# Substitutions in a minibinder against a YjgF-like protein

A loop histidine stands out among the acidic and nonpolar side chains at this site on a YjgF-like protein from Agaricales. The binder is a helical, 75-residue miniprotein. All structures are modelled, and every effect on binding is a computed judgment of the predicted interface, not a measurement.

Target, possibly a single domain: MSTTPTQRHKTSNPYEDKFGYSRAVRKGPFIFVSGTTSIDTSSSSSSSGGTGKVLHPKSAYEQTLVIFSEIVLAIEALGGTKADVVRLRMFVKEEKDGEGVSRALKEFFGSVAPAATMVFGLGFVNPDMKVEIEADAVVL

Starting binder: MTVEELFAPLRIAVYALDVAVRRNASEARVNSLLDKIAFYFAQLSDADQREFVGELPKRIDDPDLIARVKRRLGQ

Predicted starting complex, target first:
């Protein structure tokens, strides 16, 4: 019986190589997406202590839409689609940011309706980060 | 579709486009997203179209990408 090879998707985020993780990993039908933030790591700003520019620093709603777009792009790189997302875990800095994250969830994933967890009260390395999200997908 | 029902998928497509470009996605993927933006944009009233175009700099900070979107929309 042959084993299904593990597929790995990496981006330009320098921490993936530095700490030995992938943006997303697929084994068989299962795709796992690492915790993702709205940080732009395509610029030279990643050299300033390992953090890049946070896109939309004033808006948890907009950060979440960027994050969801990043997650879906990573899933597509491994042969999945947005509709294959079954689980989201959303880590939110402050309770006041929750409304924006919830609105983005409904708008972006409302037709998919994945299982979802939201947790508040988290610190991030960059003070402009309001949200980090990990995702699981299953492709049949 | 209501104005809100058109603007949400437009915003989503704009952020998907920005992410795709930042990640050097294929031109086919980028063009697919531009086509999606154009599809929803064409359904807006003239006034709402002007509002959407005026809001692009709030969503995207890449002037070349803003220009590319405007060209696709005939703006």
């Amino acid at each position: 019986m042959s084993t299904t090879p593990t597929q790995r998707h990496k981006t330009s985020n320098p921490y993936e190589d530095k700490f030995g993780y992938s943006r997303a990993v697929r084994k068989g039908p299962f795709i796992f997406v690492s915790g993702t933030t709205s940080i732009d790591t395509s610029s030279s700003s990643s050299s300033s202590g390992g953090t890049g520019k946070v896109l939309h620093p004033k808006s948890a709603y907009e950060q979440t839409l960027v994050i969801f777009s990043e997650i879906v792009l990573a899933i597509e790189a491994l042969g999945g689609t947005k509709a294959d997302v079954v689980r989201l875990r959303m880590f939110v800095k402050e309770e006041k940011d929750g409304e924006g994250v919830s609105r983005a969830l409904k708008e972006f994933f409302g037709s998919v309706a994945p299982a979802a967890t939201m947790v508040f009260g988290l610190g991030f390395v960059n003070p402009d980060m309001k949200v980090e999200i990990e995702a699981d997908a299953v492709v049949l | 579709m209501t104005v809100e029902e058109l603007f949400a998928p437009l915003r989503i497509a704009v952020y998907a486009l920005d992410v795709a470009v930042r990640r050097n996605a294929s031109e086919a993927r980028v063009n697919s997203l531009l086509d999606k933006i154009a599809f929803y944009f064409a359904q807006l009233s003239d006034a709402d179209q002007r509002e959407f175009v005026g809001e692009l700099p709030k969503r995207i900070d890449d002037p070349d990408l803003i220009a590319r979107v405007k060209r696709r929309l005939g703006q």

Each trial is compared with the parent, the best design so far. Substituted residues belong to the binder, and their contact partners to the target.

## Trial 1: R11Y+A16T+R22K

R11 hydrogen-bonds to target Y61 and pairs with E107, A16 grazes S69, and R22 lies against L55 while pairing with D40. The combination is predicted to be very harmful. The variant cannot be placed reliably, so its contacts offer no explanation.

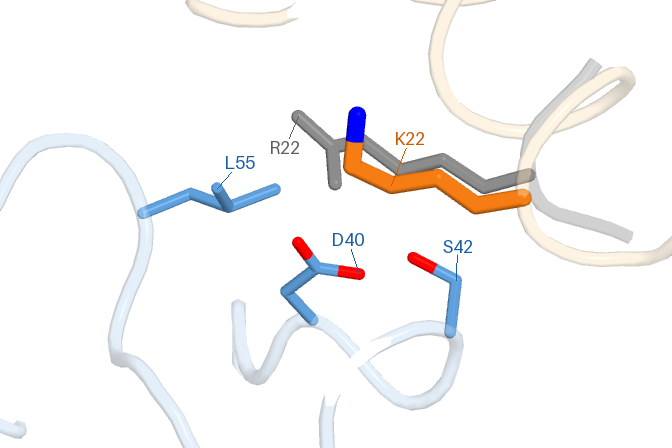
R22K near target D40, S42 and L55, with the old side chain gray, the new one orange and the target's residues blue. Throughout, dashed lines are the polar contacts of just the one model drawn; only those that persist from model to model count as bonds in the text.

## Trial 2: R11Y+R22I+R23M

R11 and R22 are replaced along with R23, which touches target T11 and L73, hydrogen-bonds to S12 and pairs with E70. Again the prediction is very harmful, with no dependable binding position. Removing these positive charges plausibly suits the acidic surface poorly.

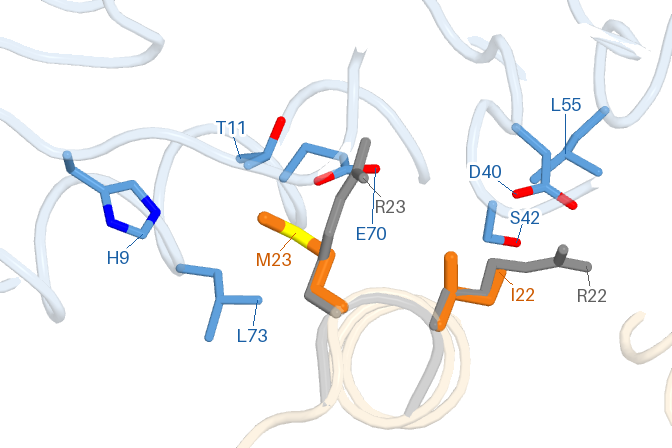
R23M+R22I, laid onto the earlier design's pose, near target D40, L55, E70 and L73.

## Trial 3: A8S+I12V+R59Y

A8 rests on target E107, and I12 on E107 and F108. R59 pairs with E62 and makes a backbone hydrogen bond with H56. The set is predicted to be harmful. Its placement is uncertain, leaving the cause open.

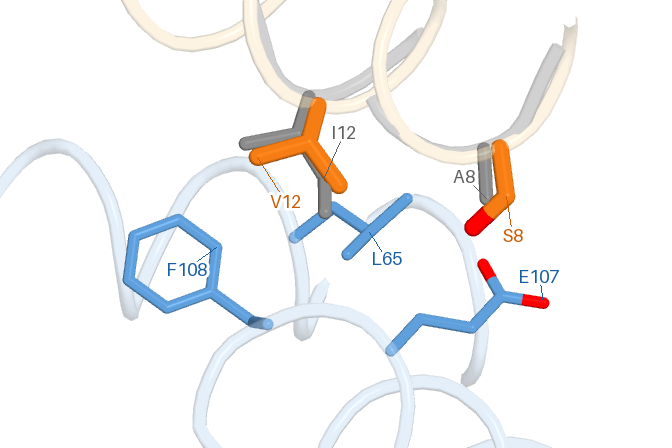
I12V+A8S near target L65, E107 and F108.

## Trial 4: A25Q+R29K

A25, in a binder loop, has no stable partner, while R29 forms a salt bridge with target E76. This pair is predicted to be helpful and is carried forward. Q25 reaches L73, K29 keeps the bridge, and binder R23 gains a hydrogen bond to T41. The longer glutamine may help by covering the leucine, though neither substitution is tested alone.

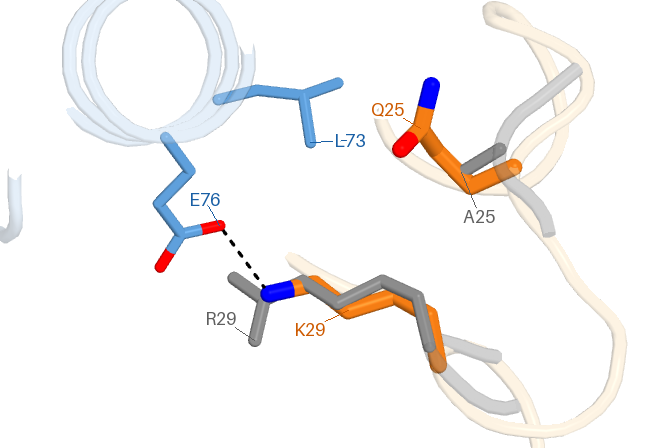
R29K+A25Q near target L73 and E76.

## Trial 5: E4M+R11E

In the new parent, E4 pairs with target R103. R11 sits near that same positive charge, touching and hydrogen-bonding to Y61. The model predicts a harmful effect. M4 makes no lasting contact, and E11 lies against Y61 and L65 without the hydrogen bond, close to negatively charged E62. Lost polar contacts and repulsion are likely causes.

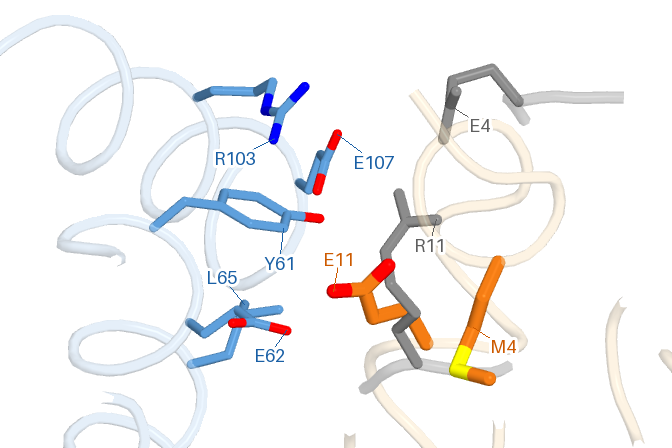
R11E+E4M near target Y61, E62, L65, R103 and E107.

## Trial 6: I12M+A16S+K58N

I12 contacts target E107 and F108, while A16 and K58 only brush S69 and H56, respectively. Together the substitutions are predicted to be harmful. M12 and N58 keep the same partners and S16 adds a hydrogen bond to S69, so the contacts do not explain the decline.

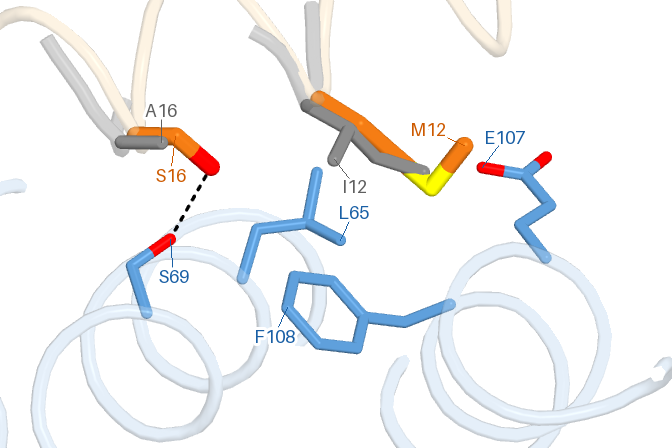
I12M+A16S near target L65, S69, E107 and F108.

## Trial 7: A16N+R23K+K29R

A16 grazes target S69, and K29 pairs with E76. R23 touches T11 and L73, hydrogen-bonds to S12 and T41, and pairs with E70. A very harmful effect is predicted. N16 hydrogen-bonds to S69 and both salt bridges survive, but K23 loses T11, S12 and T41. Lysine may lack the reach and multiple hydrogen-bond donors of arginine's broad tip.

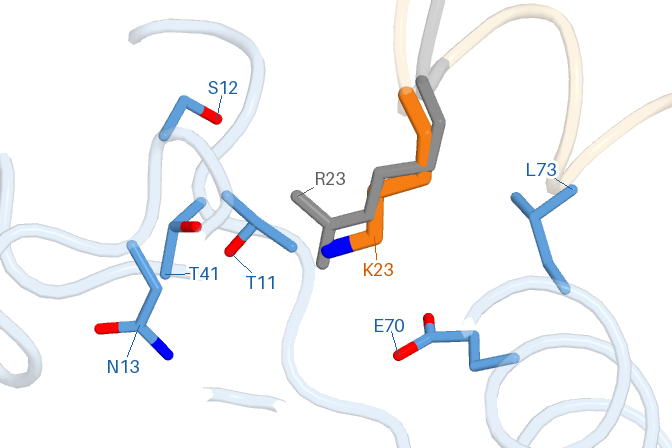
R23K near target T11, S12, T41, E70 and L73.

## Trial 8: P9A+D18W+R59K

P9 has no stable partner, D18 skims target L55, and R59 pairs with E62. The trio is predicted to be helpful and becomes the parent. W18 lies against D40 and L55, K59 keeps the bridge and adds a backbone hydrogen bond with H56, and A9 makes no lasting contact. Elsewhere in the binder, Y15 gains a hydrogen bond to target H56, E4 loses R103, and R22 leaves L55.

Tryptophan plausibly covers the leucine while removing a negative charge near D40, and alanine generally suits a helix better than proline. Their separate contributions are unresolved.

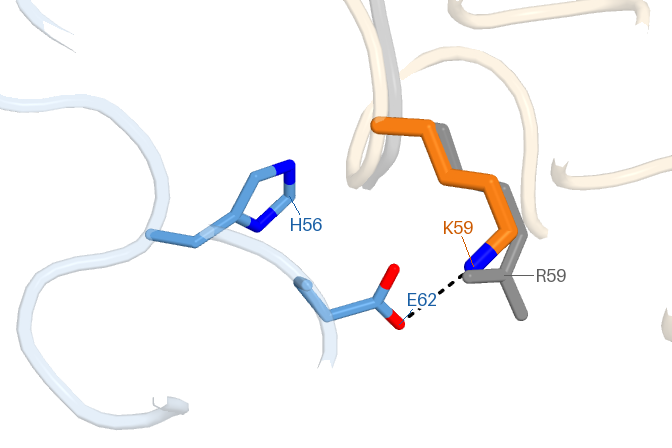
R59K near target H56 and E62.

## Trial 9: I12V+A13H

I12 spans target E107 and F108, whereas A13 has no regular partner. The pair is predicted to be harmful. V12 retains only F108, and H13 gains no contact. Valine, one carbon smaller, may underfill the space.

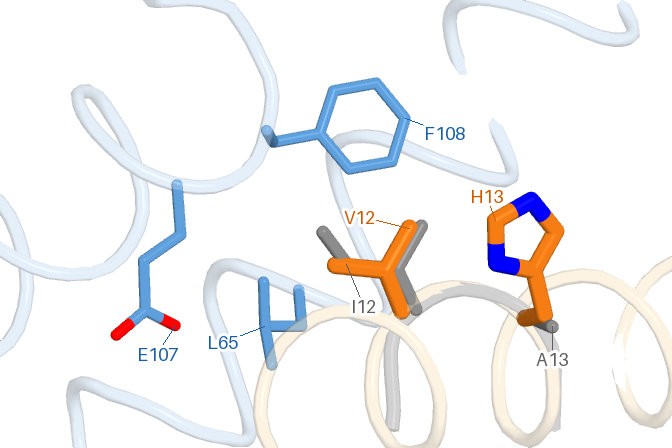
I12V+A13H near target L65, E107 and F108.

## Trial 10: I12V+K59R

The same shortening of I12 accompanies a return to arginine at K59, which engages target H56 and E62. Here too the prediction is harmful. R59 preserves both interactions while V12 loses E107, which suggests position 12 without isolating it.

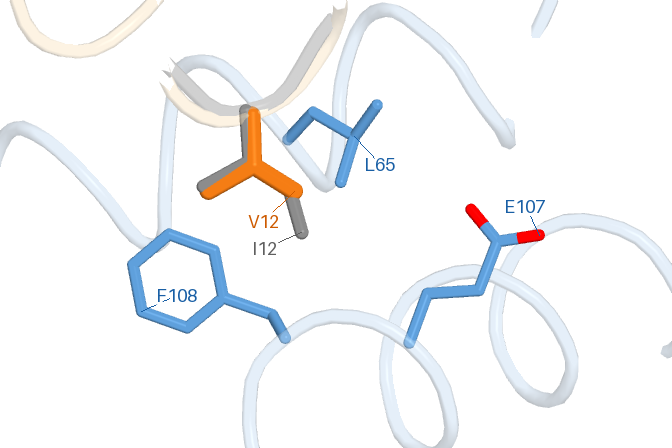
I12V near target L65, E107 and F108.

## Trial 11: A8G+A20V

A8 rests on target E107, and A20 just reaches L73. These substitutions are predicted to be very harmful. V20 gains fuller contact with L73 and binder R11 is no longer close to R103, but G8 nearly loses E107. Glycine and valine both favor helices less than alanine, so the binder's first helix may suffer.

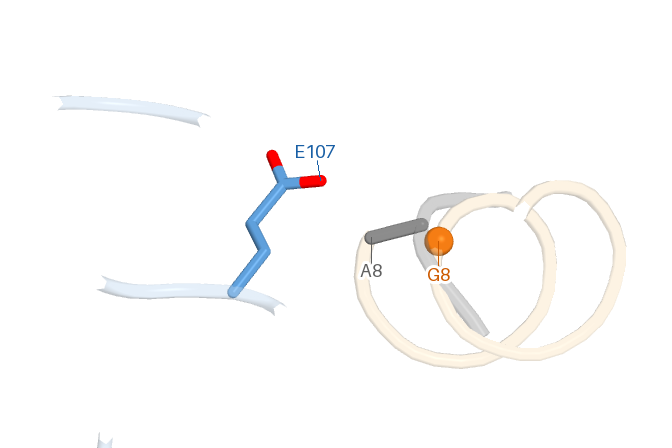
A8G near target E107.

## Trial 12: I12V+A20L+I66V

I12 touches target E107 and F108, A20 skims L73, and binder I66 has no stable target partner. The computed effect is very harmful. V12 drops E107, L20 still only skims L73, and V66 stays off the interface. Binder K29 also loses its bridge to E76, which may deepen the decline.

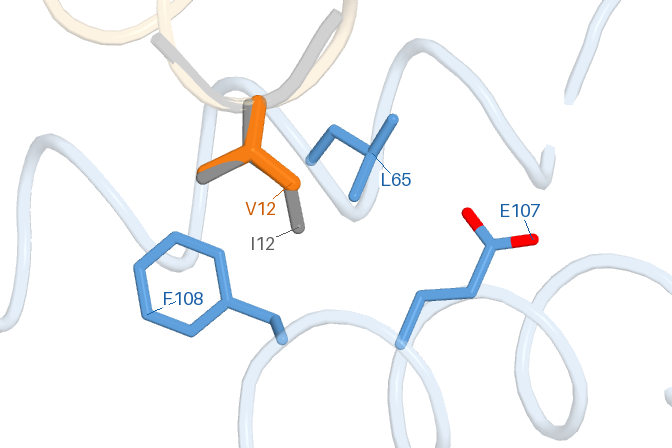
I12V near target L65, E107 and F108.

## Trial 13: R11V+W18M+D61W

R11 engages target Y61 and E107 near R103, and W18 covers D40 and L55. Binder D61 pairs with K53, close to the like-charged D40. Replacing them is predicted to be very harmful. V11 only brushes L65, M18 contacts L55 and V66, and W61 lies on K53 and L55. The new packing apparently cannot offset the lost salt bridges and hydrogen bond.

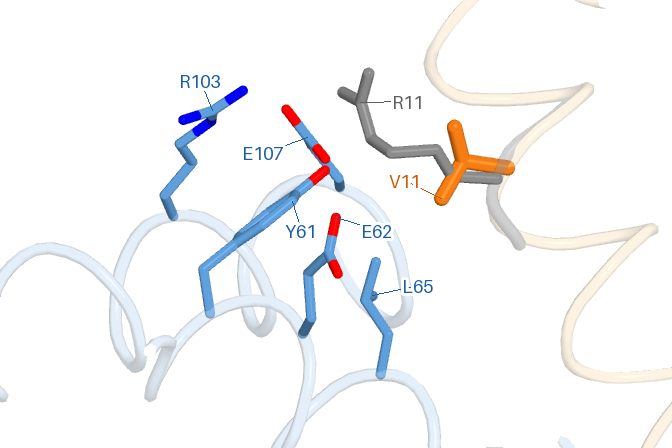
R11V near target Y61, E62, L65, R103 and E107.

## Trial 14: I12V+S45N+K59R

I12 contacts target E107 and F108, K59 engages H56 and E62, and S45 lies in a binder loop without a partner. This set is predicted to be harmful. N45 adds no contact, and the other positions behave as in trial 10, again casting suspicion on the shorter V12.

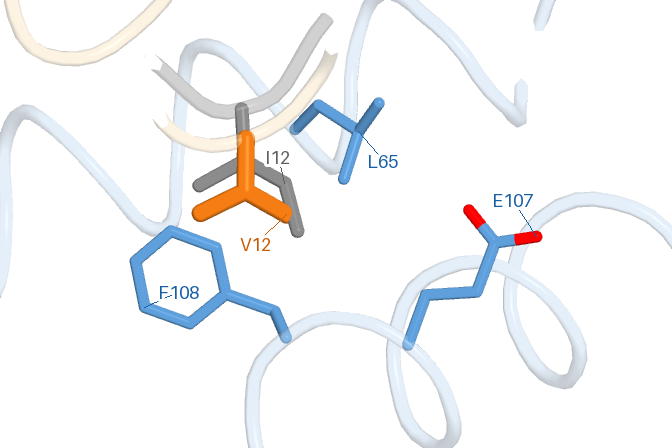
I12V near target L65, E107 and F108.

## Trial 15: R11H+R23K+K59S

R11, R23 and K59 pair with target E107, E70 and E62, and also contact Y61, T11 and L73, and H56, respectively. The model predicts a very harmful result. H11 grazes Y61 and L65, S59 grazes H56, and K23 touches E70 and L73 without a salt bridge. Losing charge pairing across the site is the likely reason.

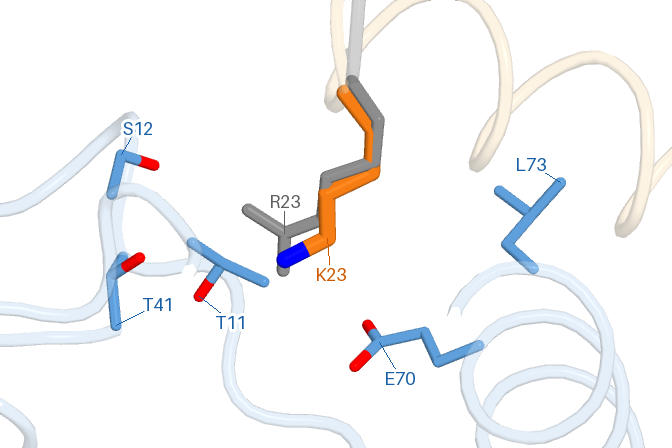
R23K near target T11, S12, T41, E70 and L73.

## Trial 16: A8Q+Q25K+K58D

A8 rests on target E107, Q25 on L73, and K58 lightly on H56. The combination is predicted to be very harmful. K25 and D58 keep the same partners. Q8 hydrogen-bonds to E107 while binder R11 loses its bridge there, suggesting competition for the glutamate. D58 also adds negative charge to a binder facing an acidic site.

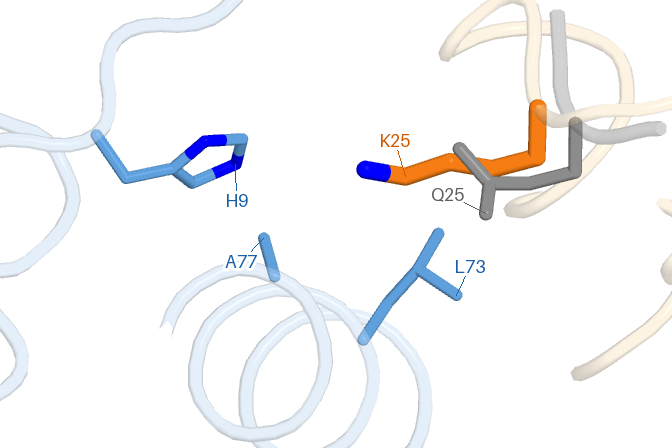
Q25K near target H9, L73 and A77.

## Trial 17: A8V+R22Q

A8 contacts target E107, and R22 lies against D40 in a salt bridge. A harmful effect is predicted. V8 keeps E107, but binder I12 loses it, and R11 gains L65 and is no longer close to R103. Neutral Q22 touches T41 instead of D40. The lost bridge and possible crowding by valine may both contribute.

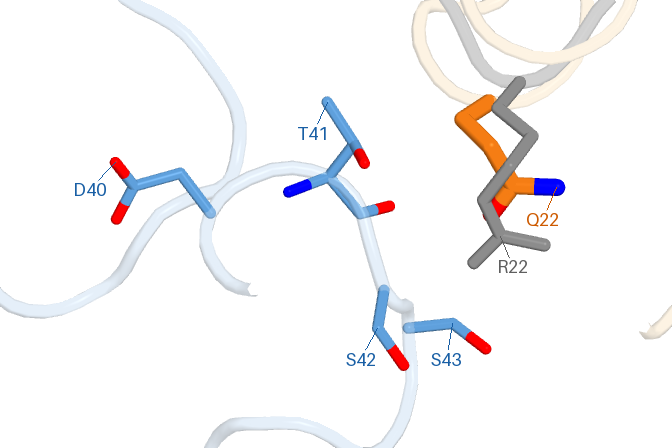
R22Q near target D40, T41, S42 and S43.

## The resulting design

The best design comes from trial 8 and carries P9A+D18W+A25Q+R29K+R59K. Its interface is confidently modelled and predicted to be far better than the starting one.

Final binder: MTVEELFAALRIAVYALWVAVRRNQSEAKVNSLLDKIAFYFAQLSDADQREFVGELPKKIDDPDLIARVKRRLGQ

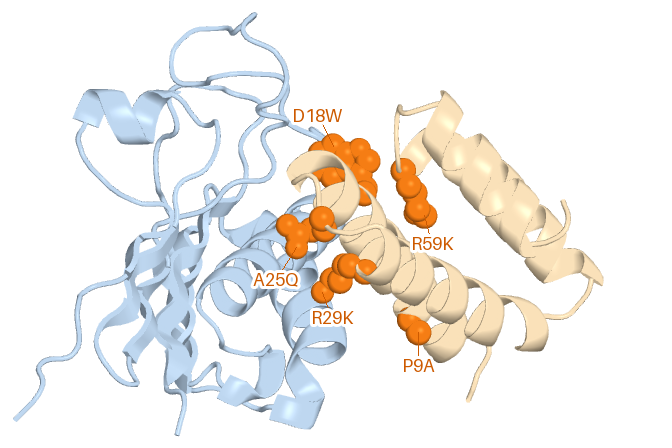
The final complex, with the target pale blue, the binder pale orange and side chains that differ from the start as orange spheres.

## What the target wants

The predictions favor long, positive side chains facing the target's acids: binder R11 at E107 and Y61, R22 at D40, R23 at E70, K29 at E76 and K59 at E62. Binder D61 supplies the opposite charge for target K53.

Among these, the favored design places binder I12 against target E107 and F108, W18 over L55 and D40, and Q25 on L73, with small alanines at 8, 16 and 20. Binder Y15 hydrogen-bonds to target H56 and E62 and covers L65 and V66, while V19 meets S69 and E70. Neither is varied, so their importance is inferred from contacts alone.

The predictions disfavor replacing the arginines at binder positions 11, 22 and 23, even with lysine at the latter two, as well as shortening I12 or changing the size of A8. An added hydrogen bond or nonpolar contact does not by itself improve the predicted interface. Because every trial combines substitutions, these preferences remain inferences from recurring patterns.